The target is a DUF3127 domain-containing protein from Prevotellaceae.

Target sequence: MQLELQGQTIPNEKIIDEDTTLVIVGLNFEPGARWQFMYNGFKISMIVKDDALMQKINEGERFGKGDAIKVKLRRIQRYNKDYRTYENKSYKIIEFYEHVIPQKPLDMFKNEQ

Starting binder sequence: DEDDEEVYFLFEDPRGEVATVRIPASKHTEEVIAKYRRIQREGRAKGLSAYEMAEEFLRVLRQ

Co-folded model of the target and the binder:
């Protein structure tokens, strides 16, 4: 469905593919389960079905909360008429490149000062 | 229980090195996200390392 604004046609949805780095914040190895990631400061979720990533898991590679993965991320954006801008609606990993284990994170949990 | 969840902010420098900052989910606000995005954008432009950006972010959060 196309939207019409000021005599111009605006696509209702866009697909944007981007190479990016995600942080794992929730894992679920059950088939069809959703994983949680940090993307650009936002928490996002998606079903993870990438064959290369699943193969590494099946081969015994250990993935944990706080690890990073370098991926090609597909974002489906939908036009929001109220704000007159595109917003991310859904996400999909369409290619897995690398599992990165960062050095120990800097931690805000320690101390209330 | 889910109130004890944590979130991570990742900084990546042009060399591909990464550093993360772990904070409580209760502090995962739009204001903090904006600070994160600003610090990474400005830090990369200045040539800061991933760790330097992560340290600056944590310093700002503790003010």
């Amino acid at each position: 469905m196309q939207l019409e604004l000021q005599g111009q046609t605006i696509p209702n949805e866009k697909i944007i593919d981007e190479d990016t780095t995600l942080v794992i914040v929730g894992l679920n190895f059950e088939p069809g389960a959703r994983w949680q990631f940090m993307y650009n400061g936002f928490k996002i979720s998606m079903i993870v079905k990438d064959d290369a990533l699943m193969q590494k898991i099946n081969e015994g590679e250990r993935f944990g909360k706080g690890d990073a993965i370098k991926v090609k991320l597909r974002r489906i954006q939908r036009y929001n008429k109220d704000y007159r801008t595109y917003e991310n609606k859904s996400y999909k990993i369409i290619e897995f490149y690398e599992h990165v284990i960062p050095q120990k994170p800097l931690d805000m949990f320690k101390n209330e000062q | 229980d889910e109130d004890d969840e944590e979130v991570y902010f990742l900084f990546e420098d042009p060399r591909g090195e990464v550093a993360t900052v772990r904070i409580p989910a209760s502090k995962h606000t739009e204001e903090v996200i904006a600070k994160y995005r600003r610090i990474q954008r400005e830090g990369r432009a200045k040539g800061l390392s991933a760790y330097e950006m992560a340290e600056e972010f944590l310093r700002v959060l503790r003010q």

Every structure and outcome described here came from a computational prediction, and no binding was measured.

## Round 1: F9Y

F9Y weakened the modelled interaction. In the binder's first strand, F9 lay against target G41, and tyrosine did the same, although binder H28 lost contact with target M38. Glycine has no side chain, so a ring can rest close to its backbone. The added hydroxyl found no hydrogen-bond partner on the target and may have been awkward to accommodate.

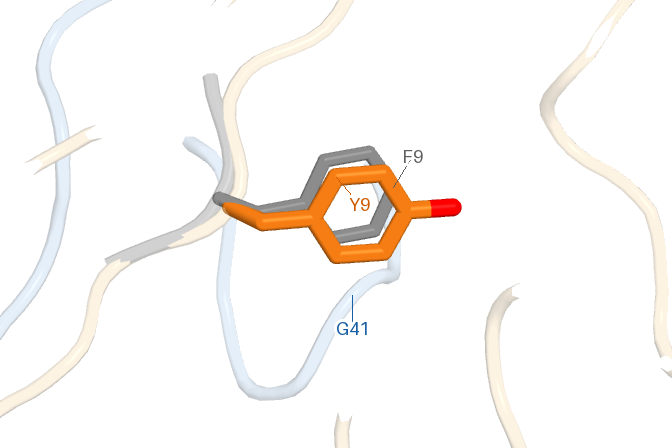
F9Y beside target G41, with the old side chain in gray, the new one in orange and the target in blue. These views use one predicted model apiece and draw its polar contacts as dashes; the text goes by what most predictions agree on, which may be fewer bonds.

## Round 2: L10N + Y51F + E55K + R62H

Together, L10N + Y51F + E55K + R62H produced a large predicted loss. In strand 1, L10 had covered target T21 and V23, whereas the polar asparagine reached only V23. In helix 2, F51 and K55 still touched target L106, but F51 lacked the hydroxyl that had bonded to the backbone of target K104. H62 exchanged a hydrogen bond to the target's D107 backbone for contact with M108. Poorer packing and lost hydrogen bonds could both have contributed.

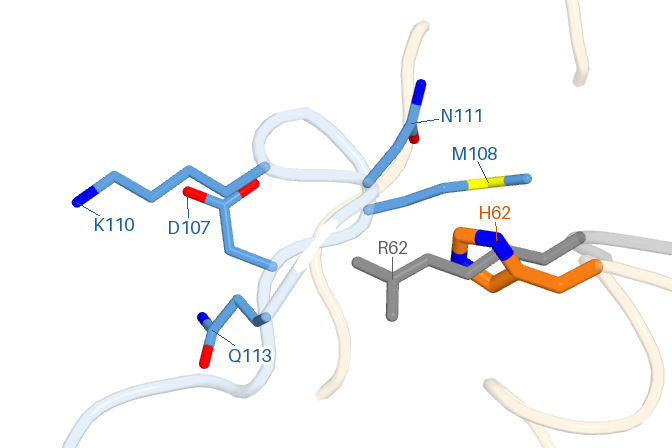
R62H with target D107, M108, K110, N111 and Q113.

## Round 3: E6Y + S26K + I33V + L58I

With E6Y + S26K + I33V + L58I, the modelled interaction stayed about level. Tyrosine gave up the contacts that E6 in strand 1 had made with target K65 and F109, and loop position 26 had no steady partner before or after. V33 in helix 1 still met target G41 and F42, while position 58 in helix 2 switched from target M108 to L106. Several neighbouring contacts also disappeared, so they were either dispensable or compensated for.

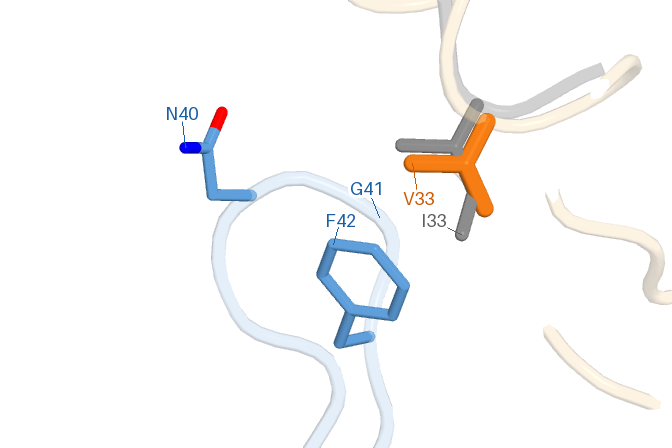
I33V with target N40, G41 and F42.

## Round 4: F9S

A predicted loss followed F9S. The small, polar serine made no steady contact with the target, leaving G41 without the ring that had covered it. Alongside round 1, this suggested that position 9 suited a sizeable, wholly nonpolar side chain.

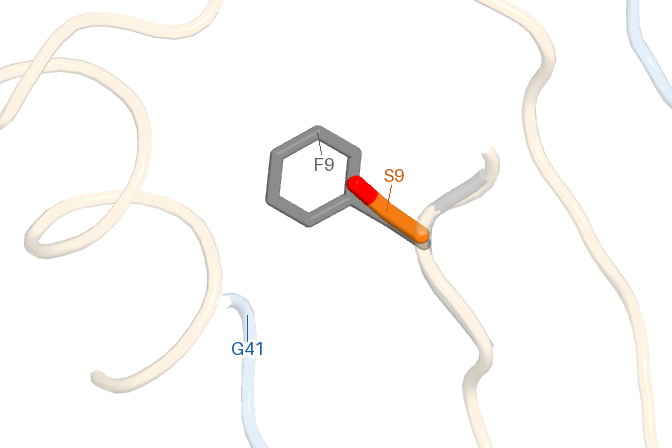
F9S beside target G41.

## Round 5: L58V

L58V made no appreciable predicted difference. Like isoleucine in round 3, valine touched target L106 in place of M108, and binder P24 also lost contact with M108. Helix 2 had apparently traded one hydrophobic partner for another of similar value. The starting design remained the running best.

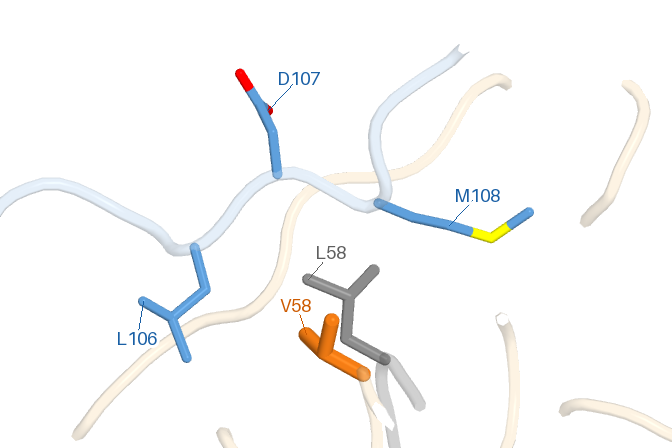
L58V with target L106, D107 and M108.

## Round 6: Y8W

Y8W strengthened the modelled interaction and became the running best. In strand 1, Y8 had rested on target V23, V25, K65, G66 and P105. Tryptophan kept all of these except P105, so the gain did not come from reaching new residues. Its broader ring may have fitted more closely over the valines and the neighbouring glycine.

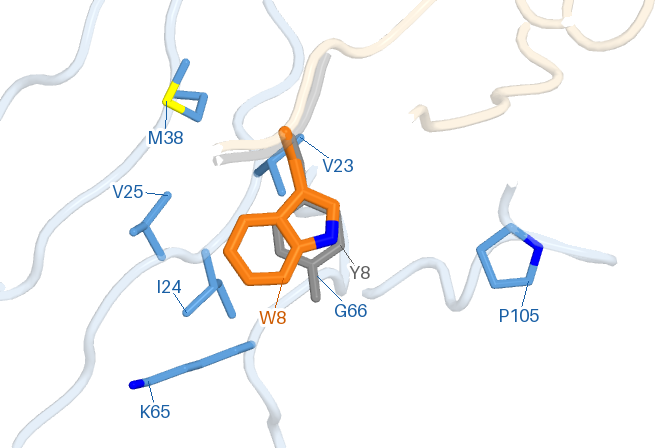
Y8W with target V23, I24, V25, M38, K65, G66 and P105.

## Round 7: D3N + I23T + Y51W + R62E

The modelled interaction became weaker with D3N + I23T + Y51W + R62E. Removing the charge from D3, in the binder's opening loop, broke a salt bridge to target K65. R62 had bonded to the backbone of target D107 and touched N111, whereas glutamate, which cannot donate that hydrogen bond, only grazed M108 and K110. T23 stayed against target M108 and W51 against L106. The lost polar contacts were a plausible cause, though no substitution was tested separately.

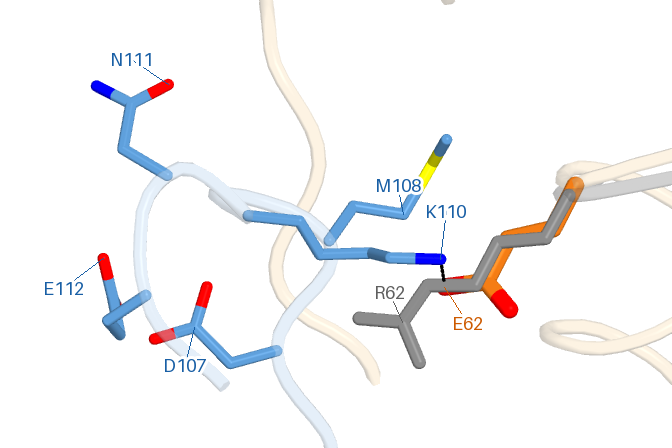
R62E with target D107, M108, K110, N111 and E112.

## Round 8: L61I

L61I brought neither a predicted gain nor a loss. Both isomers met target M108 from helix 2, while binder V18 lost contact with target P102. The flexible methionine could probably adapt to either shape. Leucine was retained.

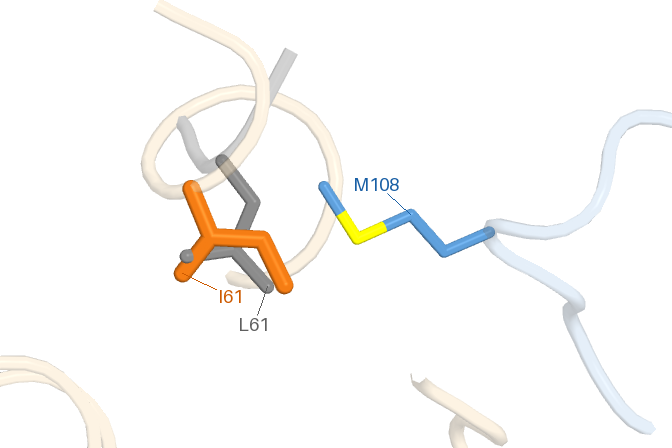
L61I beside target M108.

## Round 9: R37Q

R37Q gave a predicted gain and joined W8 in the running best. From helix 1, arginine had only brushed target N40 and F42. Glutamine settled against N40 and formed a hydrogen bond to its backbone. The shorter, neutral side chain seemed to place its polar end at a better distance from this target loop.

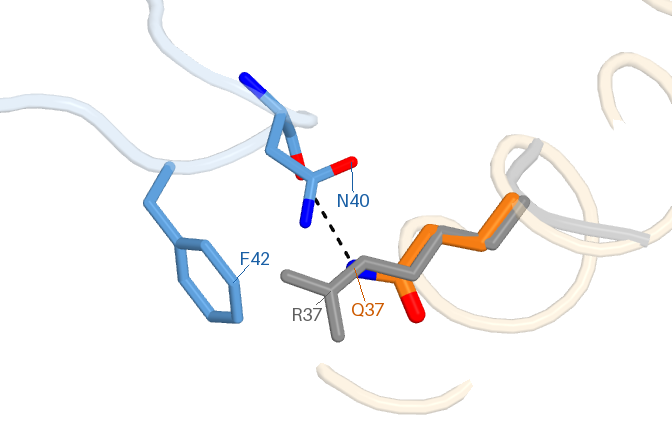
R37Q with target N40 and F42.

## Round 10: S26K

On its own, S26K left the modelled interaction essentially unchanged. Neither serine nor lysine at this loop position made steady contact with the target, so the added charge had no evident partner. The substitution was not kept.

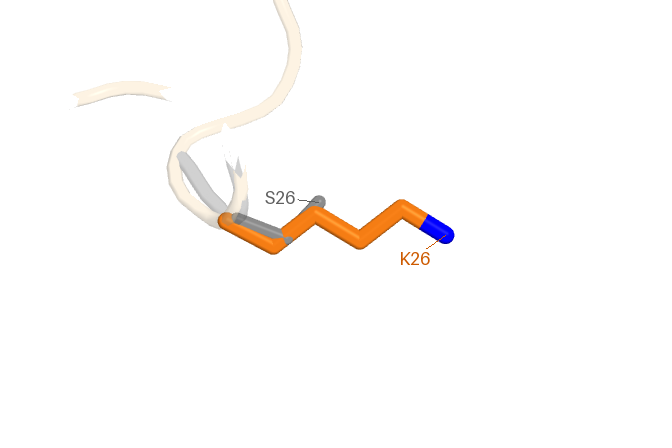
S26K, with no target residue close enough to be drawn.

## Round 11: I23M + I33V + A54R + L58V

The modelled interaction grew stronger with I23M + I33V + A54R + L58V, and all four entered the running best. In strand 2, methionine kept isoleucine's contact with target M108 and also reached F109. In helix 2, A54 had scarcely reached target L106, but arginine lay against it, presumably using the nonpolar stem of its side chain. V33 still met target G41 and F42, and V58 still met L106 and M108.

Nearby, binder V21 shifted from target L106 to M108, and binder R22 from F109 to P105. Binder E6 left F109 and came near the like-charged target D107. Fuller packing around the target's C-terminal stretch may have outweighed that repulsion, but the gain could be credited only to the whole set.

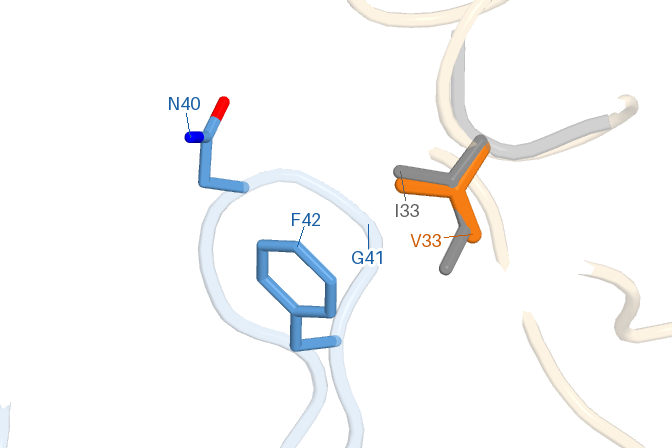
I33V with target N40, G41 and F42.

## Round 12: W8Y

The reversion W8Y was predicted to be roughly neutral. Tyrosine kept target V23, V25 and G66 and exchanged K65 for P105, while binder Y51 gained a hydrogen bond to target Q103. These contacts may have compensated for the smaller ring, and tryptophan's advantage in round 6 seemed to depend on the surrounding design. W8 stayed in the running best.

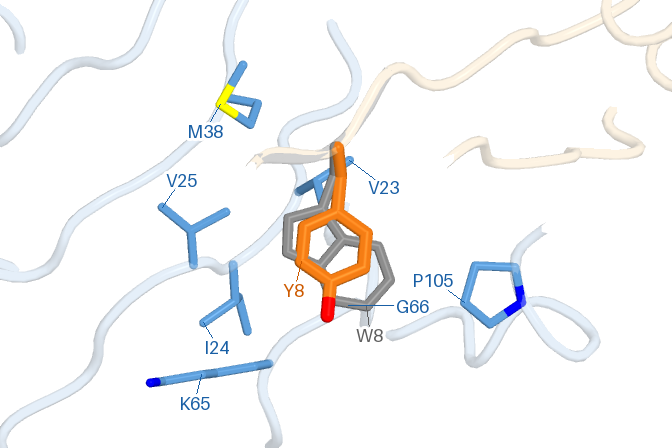
W8Y with target V23, I24, V25, M38, K65, G66 and P105.

## Round 13: Y51T

Little changed in the modelled interaction with Y51T, which was not carried forward. By this stage Y51 in helix 2 only skimmed target Q103, and threonine had no steady target contact. With binder R54 now against target L106, the tyrosine probably had little left to contribute.

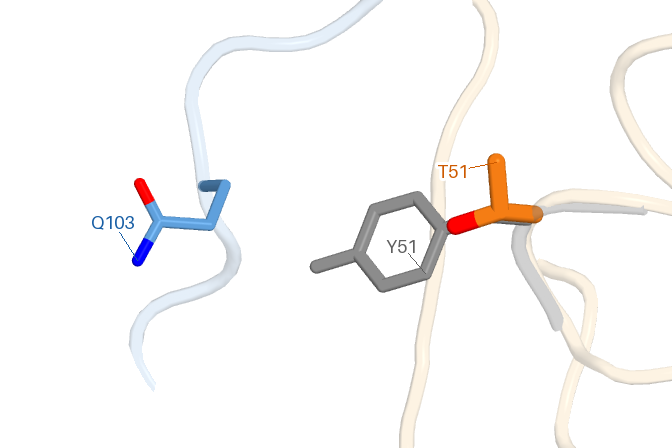
Y51T near target Q103.

## Round 14: R22A

R22A held the modelled interaction about steady. Alanine in strand 2 lost arginine's salt bridge to target D107 and its contact with P105, though it still touched D107, and some neighbouring packing fell away. The main-chain hydrogen bonds from position 22 to target L106 and M108 survived. This backbone pairing therefore appeared to matter more than the side chain's charge. R22 was retained.

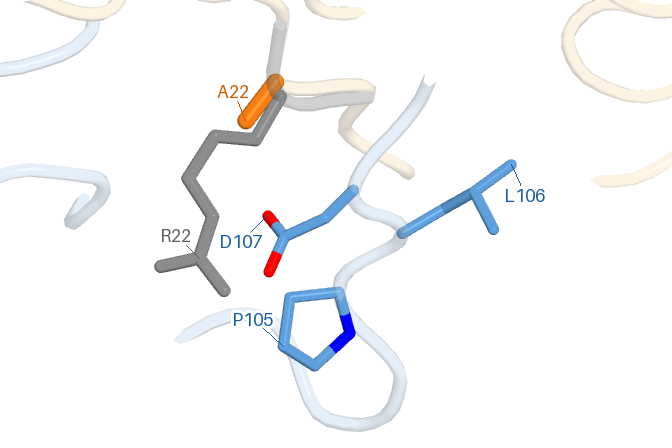
R22A with target P105, L106 and D107.

## Round 15: W8M + L10F + E12N + V58A

W8M + L10F + E12N + V58A resulted in a predicted loss. In strand 1, methionine let go of target V23 and K65 while picking up P105, and F10 added target L22 and M38 to leucine's contacts. N12 kept the hydrogen bond to target T21 but, being neutral, lost the salt bridge to K70. In helix 2, A58 no longer reached target L106. New contacts, including a salt bridge from binder D3 to target K65, apparently failed to offset these losses, although no single cause could be isolated.

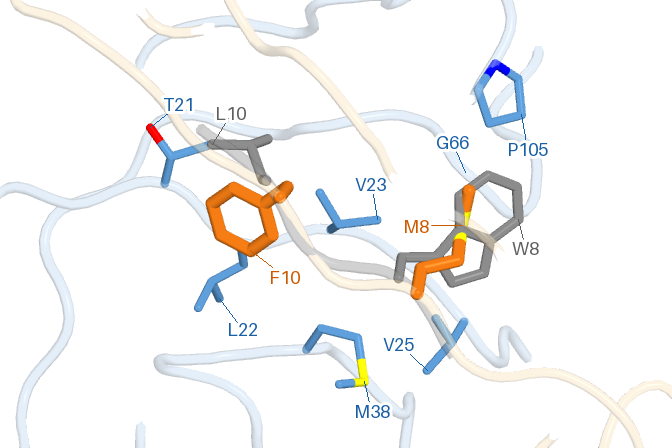
W8M and L10F with target T21, L22, V23, V25, M38, G66 and P105.

## Round 16: V7F

V7F made the modelled interaction weaker. Valine in strand 1 had touched target M38, and phenylalanine touched both M38 and K43, so the contacts alone did not explain the loss. The ring may have crowded a space better suited to a small side chain.

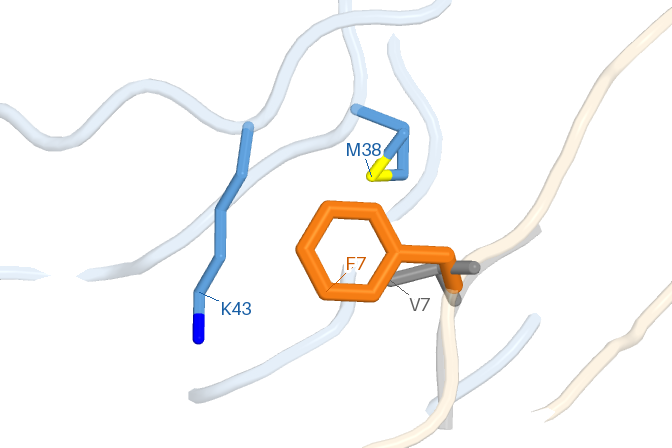
V7F with target M38 and K43.

## Round 17: Q37Y

A large predicted loss came with Q37Y. Like glutamine, tyrosine lay against target N40 and bonded to its backbone. Farther away, target F109 lost binder M23 and gained E6 and R22, while R22 left target P105. These changes did not clearly account for so large an effect. One possibility was that the long, rigid ring could make the same bond only by disturbing how the binder sat.

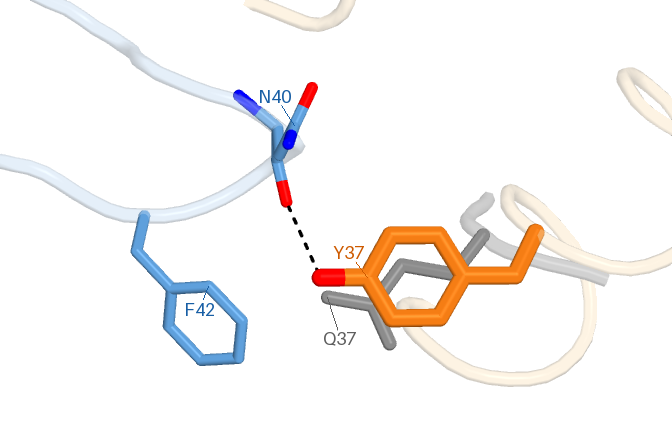
Q37Y with target N40 and F42.

## Round 18: E5I + K27L + Y51G + V58K

Combining E5I + K27L + Y51G + V58K weakened the modelled interaction. Isoleucine removed the salt bridge between E5, in the opening loop, and target K43. Loop residue K27 had rested on target F109, which leucine scarcely reached, and binder M23 lost F109 too. K58 kept target L106 but lost M108, and G51 had no steady contact. The missing salt bridge and thinner hydrophobic packing were possible causes, as was glycine's tendency to destabilize a helix.

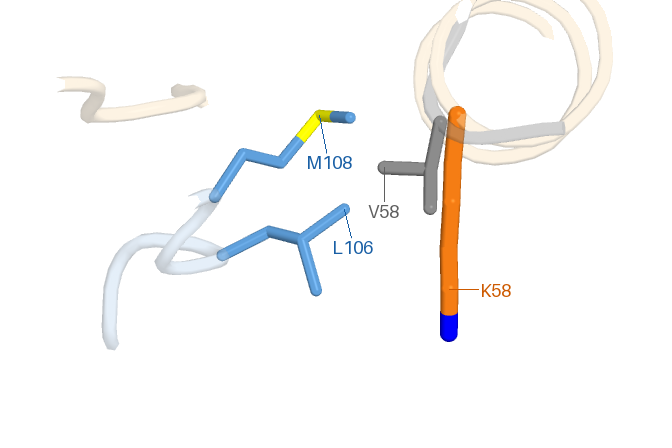
V58K with target L106 and M108.

## Round 19: Q37M + Y51W + R54F + R62P

Q37M + Y51W + R54F + R62P left the modelled interaction far weaker. Methionine, unable to replace glutamine's hydrogen bond, left target N40 for F42. In helix 2, W51 only grazed target K104, F54 kept the contact with L106, and P62 lost arginine's contact with M108. Binder K27 also lost target F109. Proline could have disturbed the end of the helix, but its effect could not be separated from that of losing the N40 bond or of the added rings.

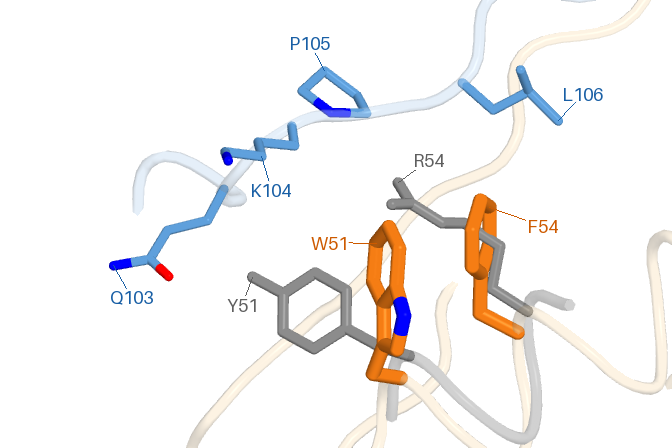
R54F and Y51W with target Q103, K104, P105 and L106.

## What the predictions favor

The best design overall came from round 11 and carried Y8W + I23M + I33V + R37Q + A54R + L58V. It showed a large predicted gain over the start, and its interface was modelled with confidence.

Final binder sequence: DEDDEEVWFLFEDPRGEVATVRMPASKHTEEVVAKYQRIQREGRAKGLSAYEMREEFVRVLRQ

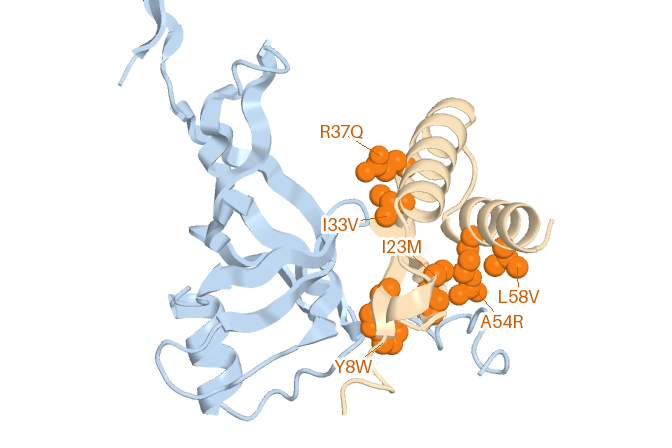
The whole final complex, with the target in pale blue, the binder in pale orange and the side chains that differ from the start as orange spheres.

Along binder strand 1, the predictions favored a compact V7 against target M38, an aromatic ring at position 8 over target V23, V25 and G66, and phenylalanine at position 9 over target G41. Tryptophan was initially preferred at position 8, although tyrosine later matched it. L10 against target T21 and V23, and the salt bridges from binder E5 to target K43 and binder E12 to target K70, looked worth keeping, though they were altered only in groups.

At the target's N40 loop, the predictions favored glutamine at binder position 37, bonded to the backbone, with binder V33 and Y36 packing nearby. At the target's C-terminal stretch, they favored main-chain pairing through binder T20 and R22, plus nonpolar surface around target L106, M108 and F109. That surface came from binder V21, M23, P24, V58 and L61, and probably the stems of K27, R54 and R62. Binder positions 22, 26, 51, 58 and 61 tolerated the single substitutions tried.

The predictions argued against phenylalanine at position 7, serine or tyrosine at position 9, and above all tyrosine at position 37. Every group that replaced R62 also gave a predicted loss, although that position was never tested alone. A bulkier side chain that kept or extended its contacts could still weaken the modelled interaction, so close fit appeared to matter more than reach.